The target is acetolactate synthase from Paracoccaceae.

Target sequence: MGAAVPVPSGQAVTLQDVIWNVPGPDGMTTRFRFVAPAIAAGVDFDTAEADMIHLCEAFAVPRLTEFGPQSEQVVISLSDRALPFGDSAPDAVQFFESYRIEDGKCLWEMF

Starting minibinder sequence: KTEMMRLLRQGKSLLIQIAETASPAGRRKVIAQIKAVIAAMEEIIRRGIPVSEEEYRLLARLKRALEEQERALQ

Co-folded model of the target and the binder:
Amino acid sequence: MGAAVPVPSGQAVTLQDVIWNVPGPDGMTTRFRFVAPAIAAGVDFDTAEADMIHLCEAFAVPRLTEFGPQSEQVVISLSDRALPFGDSAPDAVQFFESYRIEDGKCLWEMF
Amino acid sequence: KTEMMRLLRQGKSLLIQIAETASPAGRRKVIAQIKAVIAAMEEIIRRGIPVSEEEYRLLARLKRALEEQERALQ
């Protein structure tokens, strides 16, 4: 289990893994997957969204620059527990967000 | 942020979740959640709460994305 990553809400967040440079409908995407147990206990989507934007800009962007230079899209996910990628867990609470990376900023786009 | 935009963001989050959901049963559960989000947005419209042209367009795109996911399960 990795070290805690600070987020605006103060909830506990740790990195589970990174899935680098996966082709998708909008180009190459890198997925930063985090565990945040508190989302099962009442952290709502708006609070989680503020944390996910922060994780994208403060955590993901620096690492894309260092290790994965070709992705223009980032997916941030929070899960209440660690899950294998692709796993189906009907009782798991998860939040996802996708951002386009422009000049070191994470921009939300509906589509 | 309007309630319509809040719901649209939730709908997008659920669409992204499908990429991490392998089982047909899990995918059907996520689809049901998207349908519930769409229903909430349609209730806002039915009540006469103002909705921007952009929000209408985004709702239509969310509905199309849902239909694509439903077809992929058949």

All structures and binding effects here are predicted by computation rather than measured in a laboratory.

## Trial 1: R9G

R9G, in helix 1 of the binder, leaves predicted binding about the same. The arginine forms a salt bridge with target E49 and rests against W108, while glycine only grazes target F45 and M110. Binder K12 gains contacts with target E97 and S98, which may offset the lost bridge. The starting design remains the running best.

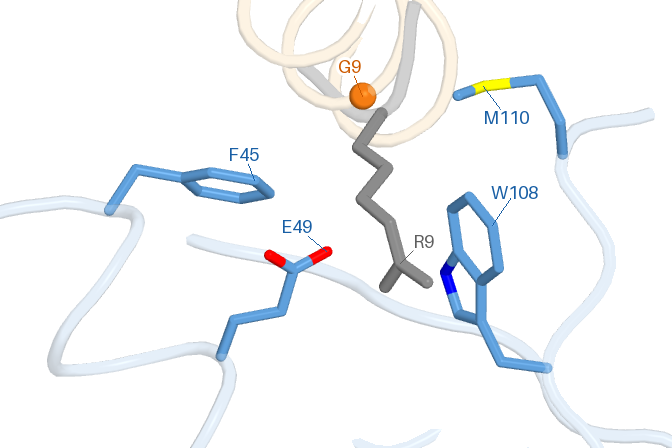
R9G beside target F45, E49, W108 and M110, with the old side chain in gray, the new residue in orange and the target's residues in blue. Throughout, dashed lines are the polar contacts of just the one model drawn; some don't hold up in repeat predictions, and the text doesn't count them.

## Trial 2: R9M and K29L

Pairing R9M with K29L, in helix 2, makes no appreciable difference to predicted binding. Methionine gives up the salt bridge but lies against target F45, E49 and W108. Leucine cannot make the lysine's hydrogen bond to the backbone of target P90 and hardly reaches that residue. Neither polar contact appears essential, and neither mutation is kept.

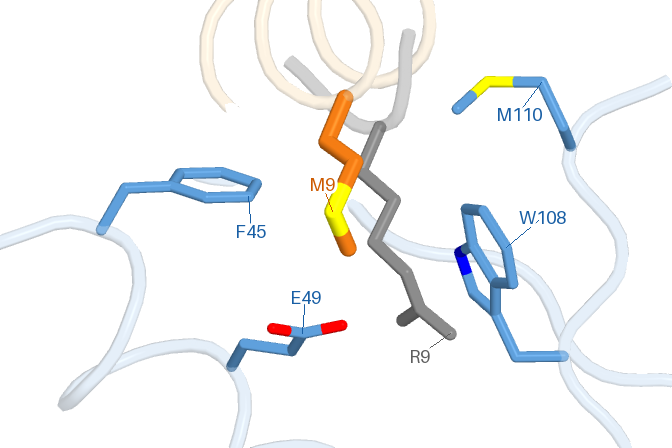
R9M with target F45, E49, W108 and M110.

## Trial 3: G26A

G26A, in helix 2, is predicted to be neutral. Alanine generally suits a helix better than glycine, but both residues only brush target S88, so the added methyl seems to have little to engage. Binder S23 loses its hydrogen bond to S88 at no evident cost. The running best is unchanged.

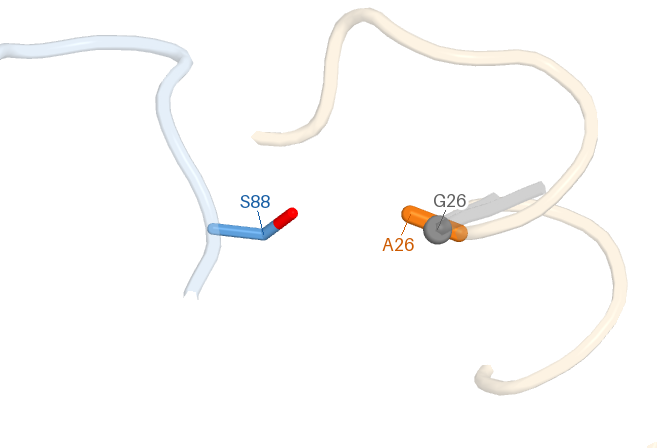
G26A near target S88.

## Trial 4: A22K

With A22K, in the loop after helix 1, predicted binding holds steady. Both residues sit against target G86 and form a backbone-to-backbone hydrogen bond with it. That bond needs no particular side chain, which probably explains the tolerance. A22 stays.

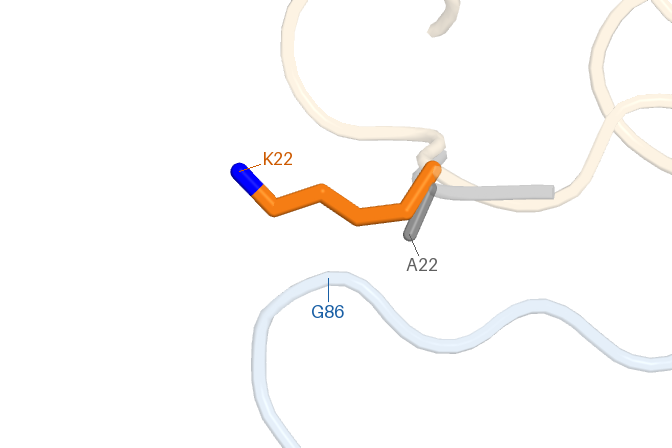
A22K next to target G86.

## Trial 5: L15I

L15I, in helix 1, is predicted to boost binding. Both side chains lie against target F111, but isoleucine branches closer to the backbone. Nearby, binder K12 gains contact with target E97 and F111 and a hydrogen bond to S98, while its packing against E109 goes, as do some binder contacts with target S88 and P90.

The new shape may seat K12 better, although similar K12 changes bring no gain in trial 1, so the contacts explain this only in part. This variant becomes the running best.

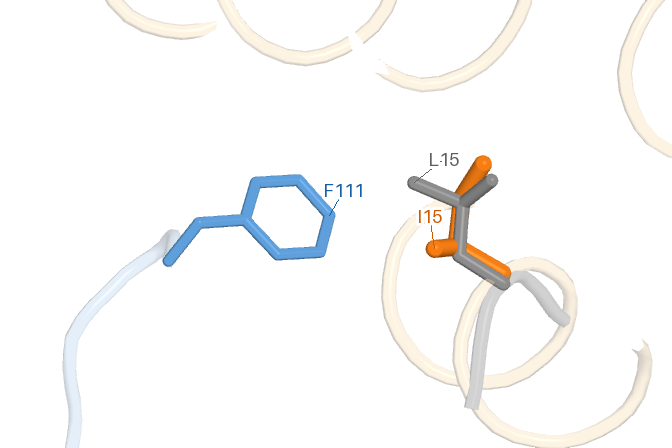
L15I alongside target F111.

## Trial 6: K12H

K12H, in helix 1, gives a predicted loss. The lysine forms a salt bridge with target E97, hydrogen bonds to the S98 side chain and the backbones of S98 and E109, and lies along W108, M110 and F111. Histidine retains only the contacts with M110 and F111. Shorter and mostly uncharged, it probably cannot reach and satisfy that polar site. K12 stays.

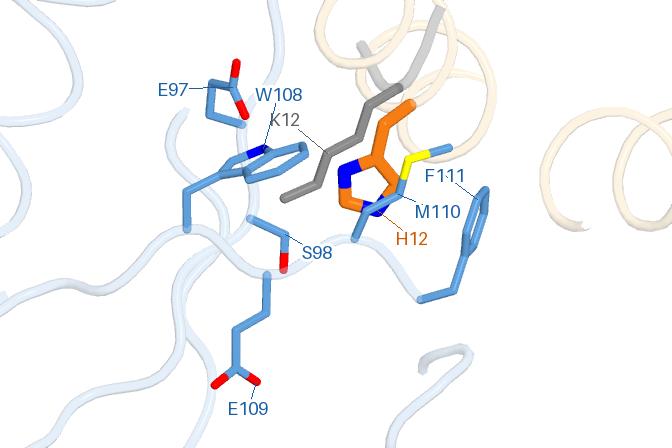
K12H among target E97, S98, W108, E109, M110 and F111.

## Trial 7: A22E

The loop mutation A22E has essentially no effect on predicted binding. Glutamate keeps the backbone hydrogen bond and packing with target G86, and a new salt bridge from binder K1 to target E49 brings no net benefit. Since either charge is tolerated at position 22, its backbone seems to do the work. The mutation is not carried forward.

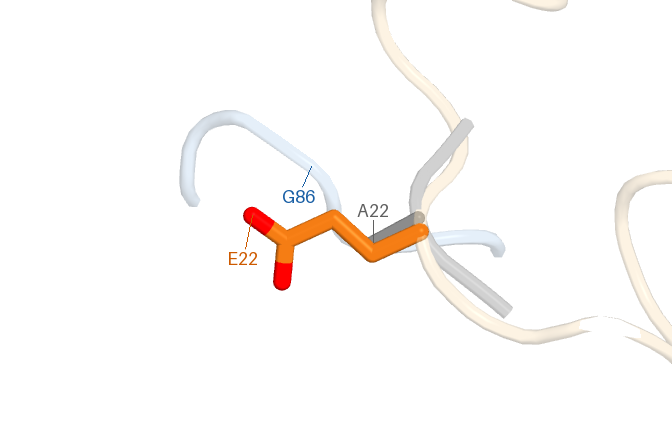
A22E next to target G86.

## Trial 8: S13I

S13I, in helix 1, is predicted to diminish binding sharply. The serine fits against target F45 and F96 and hydrogen bonds to the F96 backbone. The variant cannot be placed reliably on the target, so its contacts are unknown. Isoleucine has no hydroxyl for that bond, and its branched side chain probably crowds the aromatic rings. S13 stays.

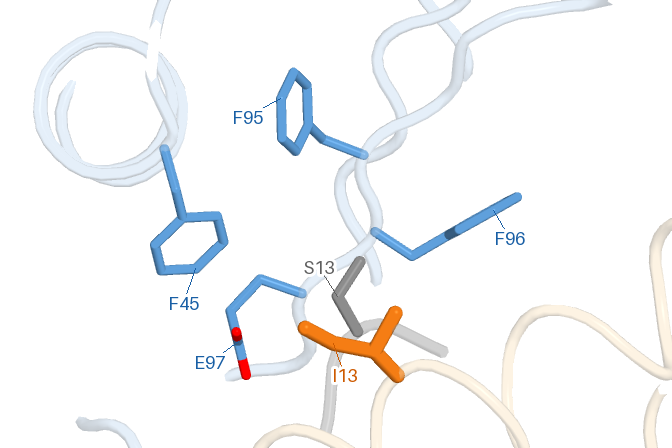
S13I with target F45, F95, F96 and E97.

## Trial 9: K12L

K12L, in helix 1, is predicted to diminish binding. No dependable bound arrangement emerges for this variant. Leucine could imitate part of the lysine's hydrocarbon stem, but it cannot pair with target E97 or donate side-chain hydrogen bonds to S98 and E109. Taken with K12H, this suggests that the site needs a positive charge on a long side chain. The mutation is dropped.

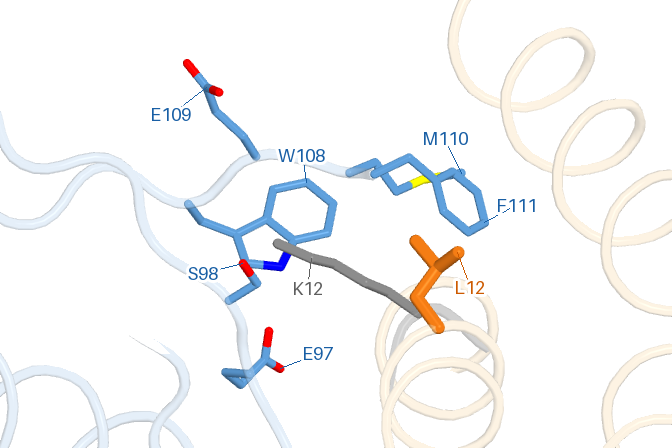
K12L among target E97, S98, W108, E109, M110 and F111.

## Trial 10: S13L and I16S

Together, S13L and I16S in helix 1 produce a large predicted loss. In the running best, binder S13 bonds to the backbone of target F96, and binder I16 covers target V75, F96, E97 and S98. The variant's position on the target is uncertain. Added bulk at 13 and lost hydrophobic surface at 16 are both plausible causes, and this trial cannot separate them. Neither is kept.

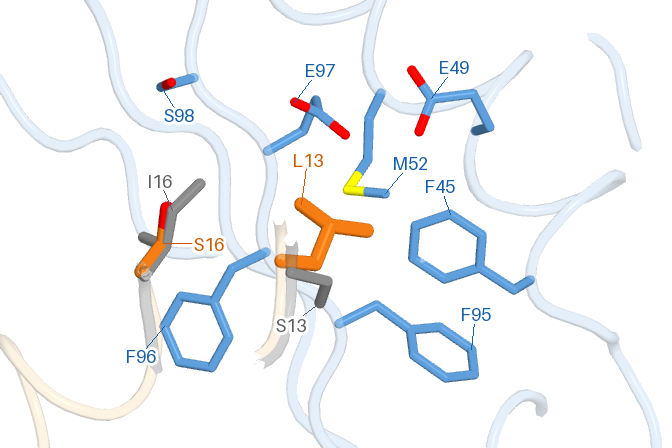
S13L and I16S, laid onto the earlier design's pose, with target F45, E49, M52, F95, F96, E97 and S98.

## Trial 11: R61T

Predicted binding stays level with R61T, in helix 3. The arginine touches target M110 and hydrogen bonds to the F111 backbone, whereas threonine rests against both residues without the bond. Modest packing appears to be enough here. The running best keeps R61.

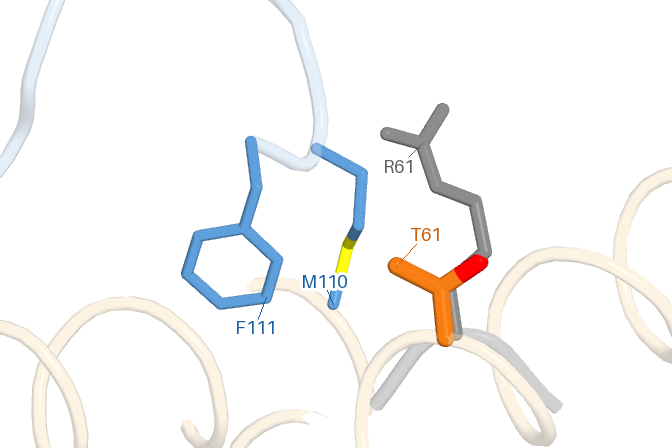
R61T beside target M110 and F111.

## Trial 12: Q17V and E20Q

Combining Q17V and E20Q, both in helix 1, leads to a predicted loss. Binder Q17 leans on target F96, while binder E20 forms a salt bridge with target R31 and contacts F85 and F96. The variant has no trustworthy modelled placement. Neutralizing E20 would remove the charge pairing, and valine is shorter and less suited to a helix than glutamine, so either could contribute. Both are dropped.

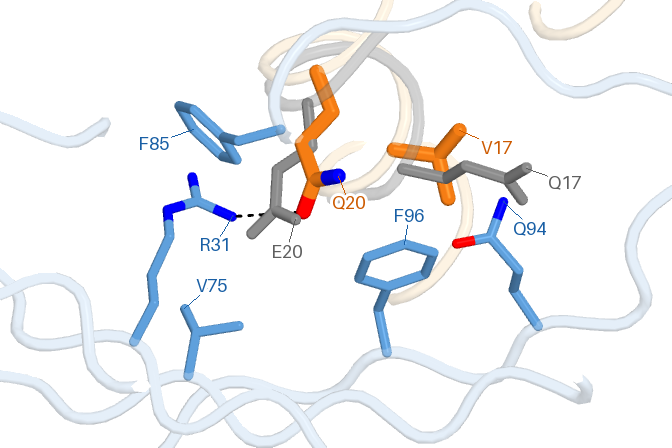
E20Q and Q17V with target R31, V75, F85, Q94 and F96.

## Trial 13: R9G and K29R

R9G in helix 1 and K29R in helix 2 together yield a predicted gain. Glycine gives up the salt bridge to target E49 and the contact with W108, and only skims F45. At binder position 29, arginine lies against target P90, where lysine bonded to the backbone. Binder I16 also reaches target F111.

R9G alone is neutral in the starting design and K29R has no separate trial, so neither can take the credit. The pair may let helix 1 settle a little differently. Both join L15I in the running best.

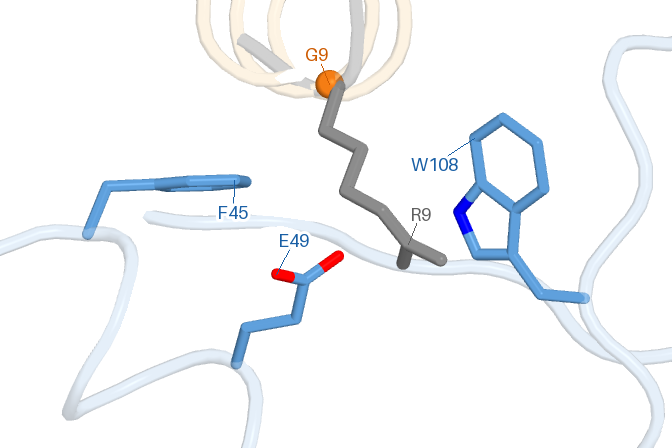
R9G with target F45, E49 and W108.

## Trial 14: I16S and R29M

I16S in helix 1, with R29M in helix 2, is predicted to diminish binding greatly. Binder I16 spans target V75, F96, E97, S98 and F111, and binder R29 touches target P90. The variant's complex is too uncertain to show what replaces these contacts. I16S also features in the large loss of trial 10, which points toward lost hydrophobic bulk, though neither trial isolates it. The running best stands.

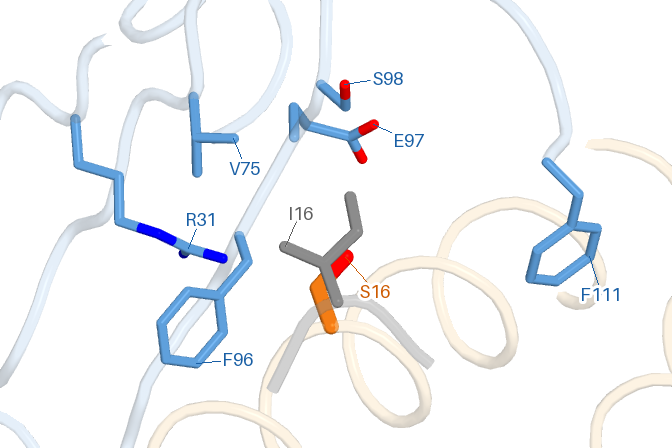
I16S among target R31, V75, F96, E97, S98 and F111.

## Trial 15: L58N

L58N, in helix 3, brings neither a predicted gain nor a loss. Asparagine contacts target M110 as leucine does, so this position does not seem to require a hydrophobic residue. Among the shifts elsewhere, binder Q17 gains a hydrogen bond to target Q94 and binder I16 loses touch with target F111. L58 stays.

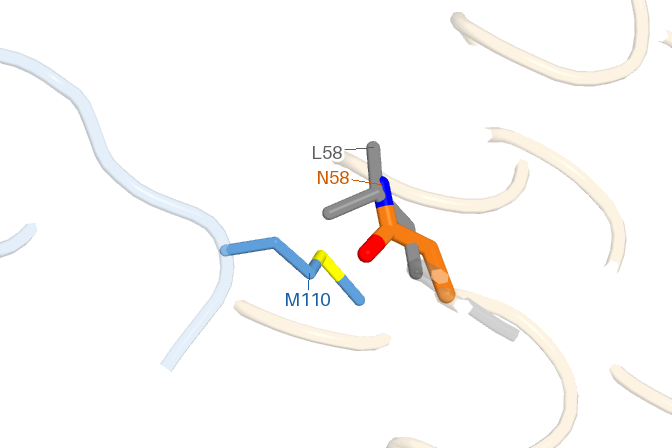
L58N beside target M110.

## Trial 16: A19R

A19R, in helix 1, is predicted to boost binding. The alanine scarcely meets target R31 and F85. Arginine extends to target P25 and F111 and forms a salt bridge with D26. Its length and charge probably recruit an acidic loop that alanine cannot reach, outweighing losses such as the bridge from binder E20 to target R33. A19R is carried into the running best.

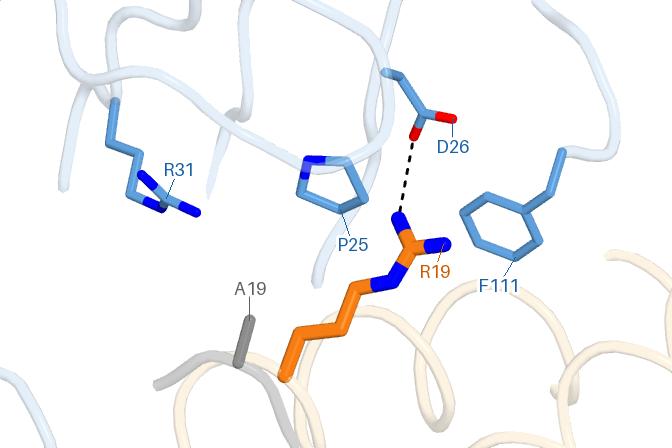
A19R with target P25, D26, R31 and F111.

## Trial 17: I16D and A22D

I16D in helix 1 and A22D in the following loop cause a large predicted loss. Binder D16 hydrogen bonds to target S98 and still touches F96, but it loses V75 and F111 and puts a negative charge near E97. Binder K12 also loses its salt bridge to E97 and its bond to the S98 backbone.

Binder D22 preserves the backbone bond to target G86, and glutamate is tolerated there, so I16D is the likelier cause. Neither mutation is kept.

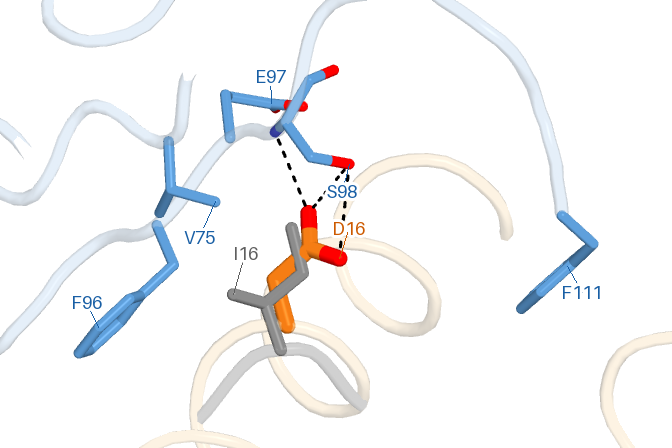
I16D among target V75, F96, E97, S98 and F111.

## Trial 18: R19M

R19M, in helix 1, results in a predicted loss. Methionine lacks the arginine's salt bridge to target D26, leaves P25 and makes only glancing contact with F111. Small packing gains elsewhere do not compensate. With both alanine and methionine trailing arginine, the positive charge probably matters as well as reach. R19 stays.

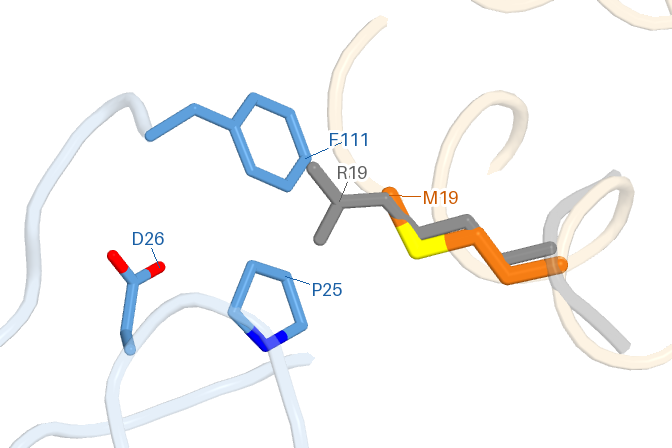
R19M with target P25, D26 and F111.

## The overall best

The best design carries R9G, L15I, A19R and K29R. It shows a large predicted gain over the start, and its interface is modelled with confidence.

Final sequence: KTEMMRLLGQGKSLIIQIRETASPAGRRRVIAQIKAVIAAMEEIIRRGIPVSEEEYRLLARLKRALEEQERALQ

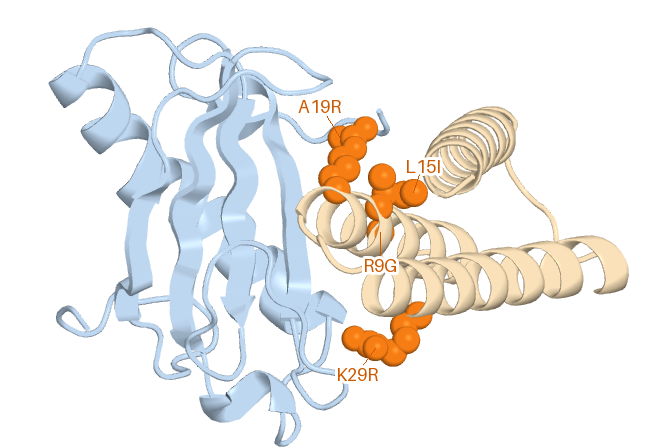
The whole final complex, with the target in pale blue, the binder in pale orange and the side chains that differ from the start as orange spheres.

## What this target wants

The predictions favor a binder whose first helix lies across target F96, E97 and S98 and the neighboring stretch from W108 to F111. Binder position 12 does best with a long, positive lysine that pairs with target E97 and bonds to the nearby backbone. Position 13 suits a small serine that can bond to the backbone of target F96. Position 16 appears to need hydrophobic bulk over target V75 and F96, and at position 15 isoleucine is preferred to leucine against target F111.

Beside this core, the predictions favor complementary charge: arginine at binder position 19 for target D26, and possibly glutamate at 20 for target R31, although E20 is only changed together with Q17. Binder G9 and R29 are favored as a pair. Positions 22, 26, 58 and 61 tolerate the single substitutions tried, with no predicted benefit.

The changes to avoid are shorter, uncharged residues at binder positions 12 and 19, bulky hydrophobic ones at 13, the combination of Q17V and E20Q, and probably any small polar or acidic residue at 16, next to the negative charge of target E97.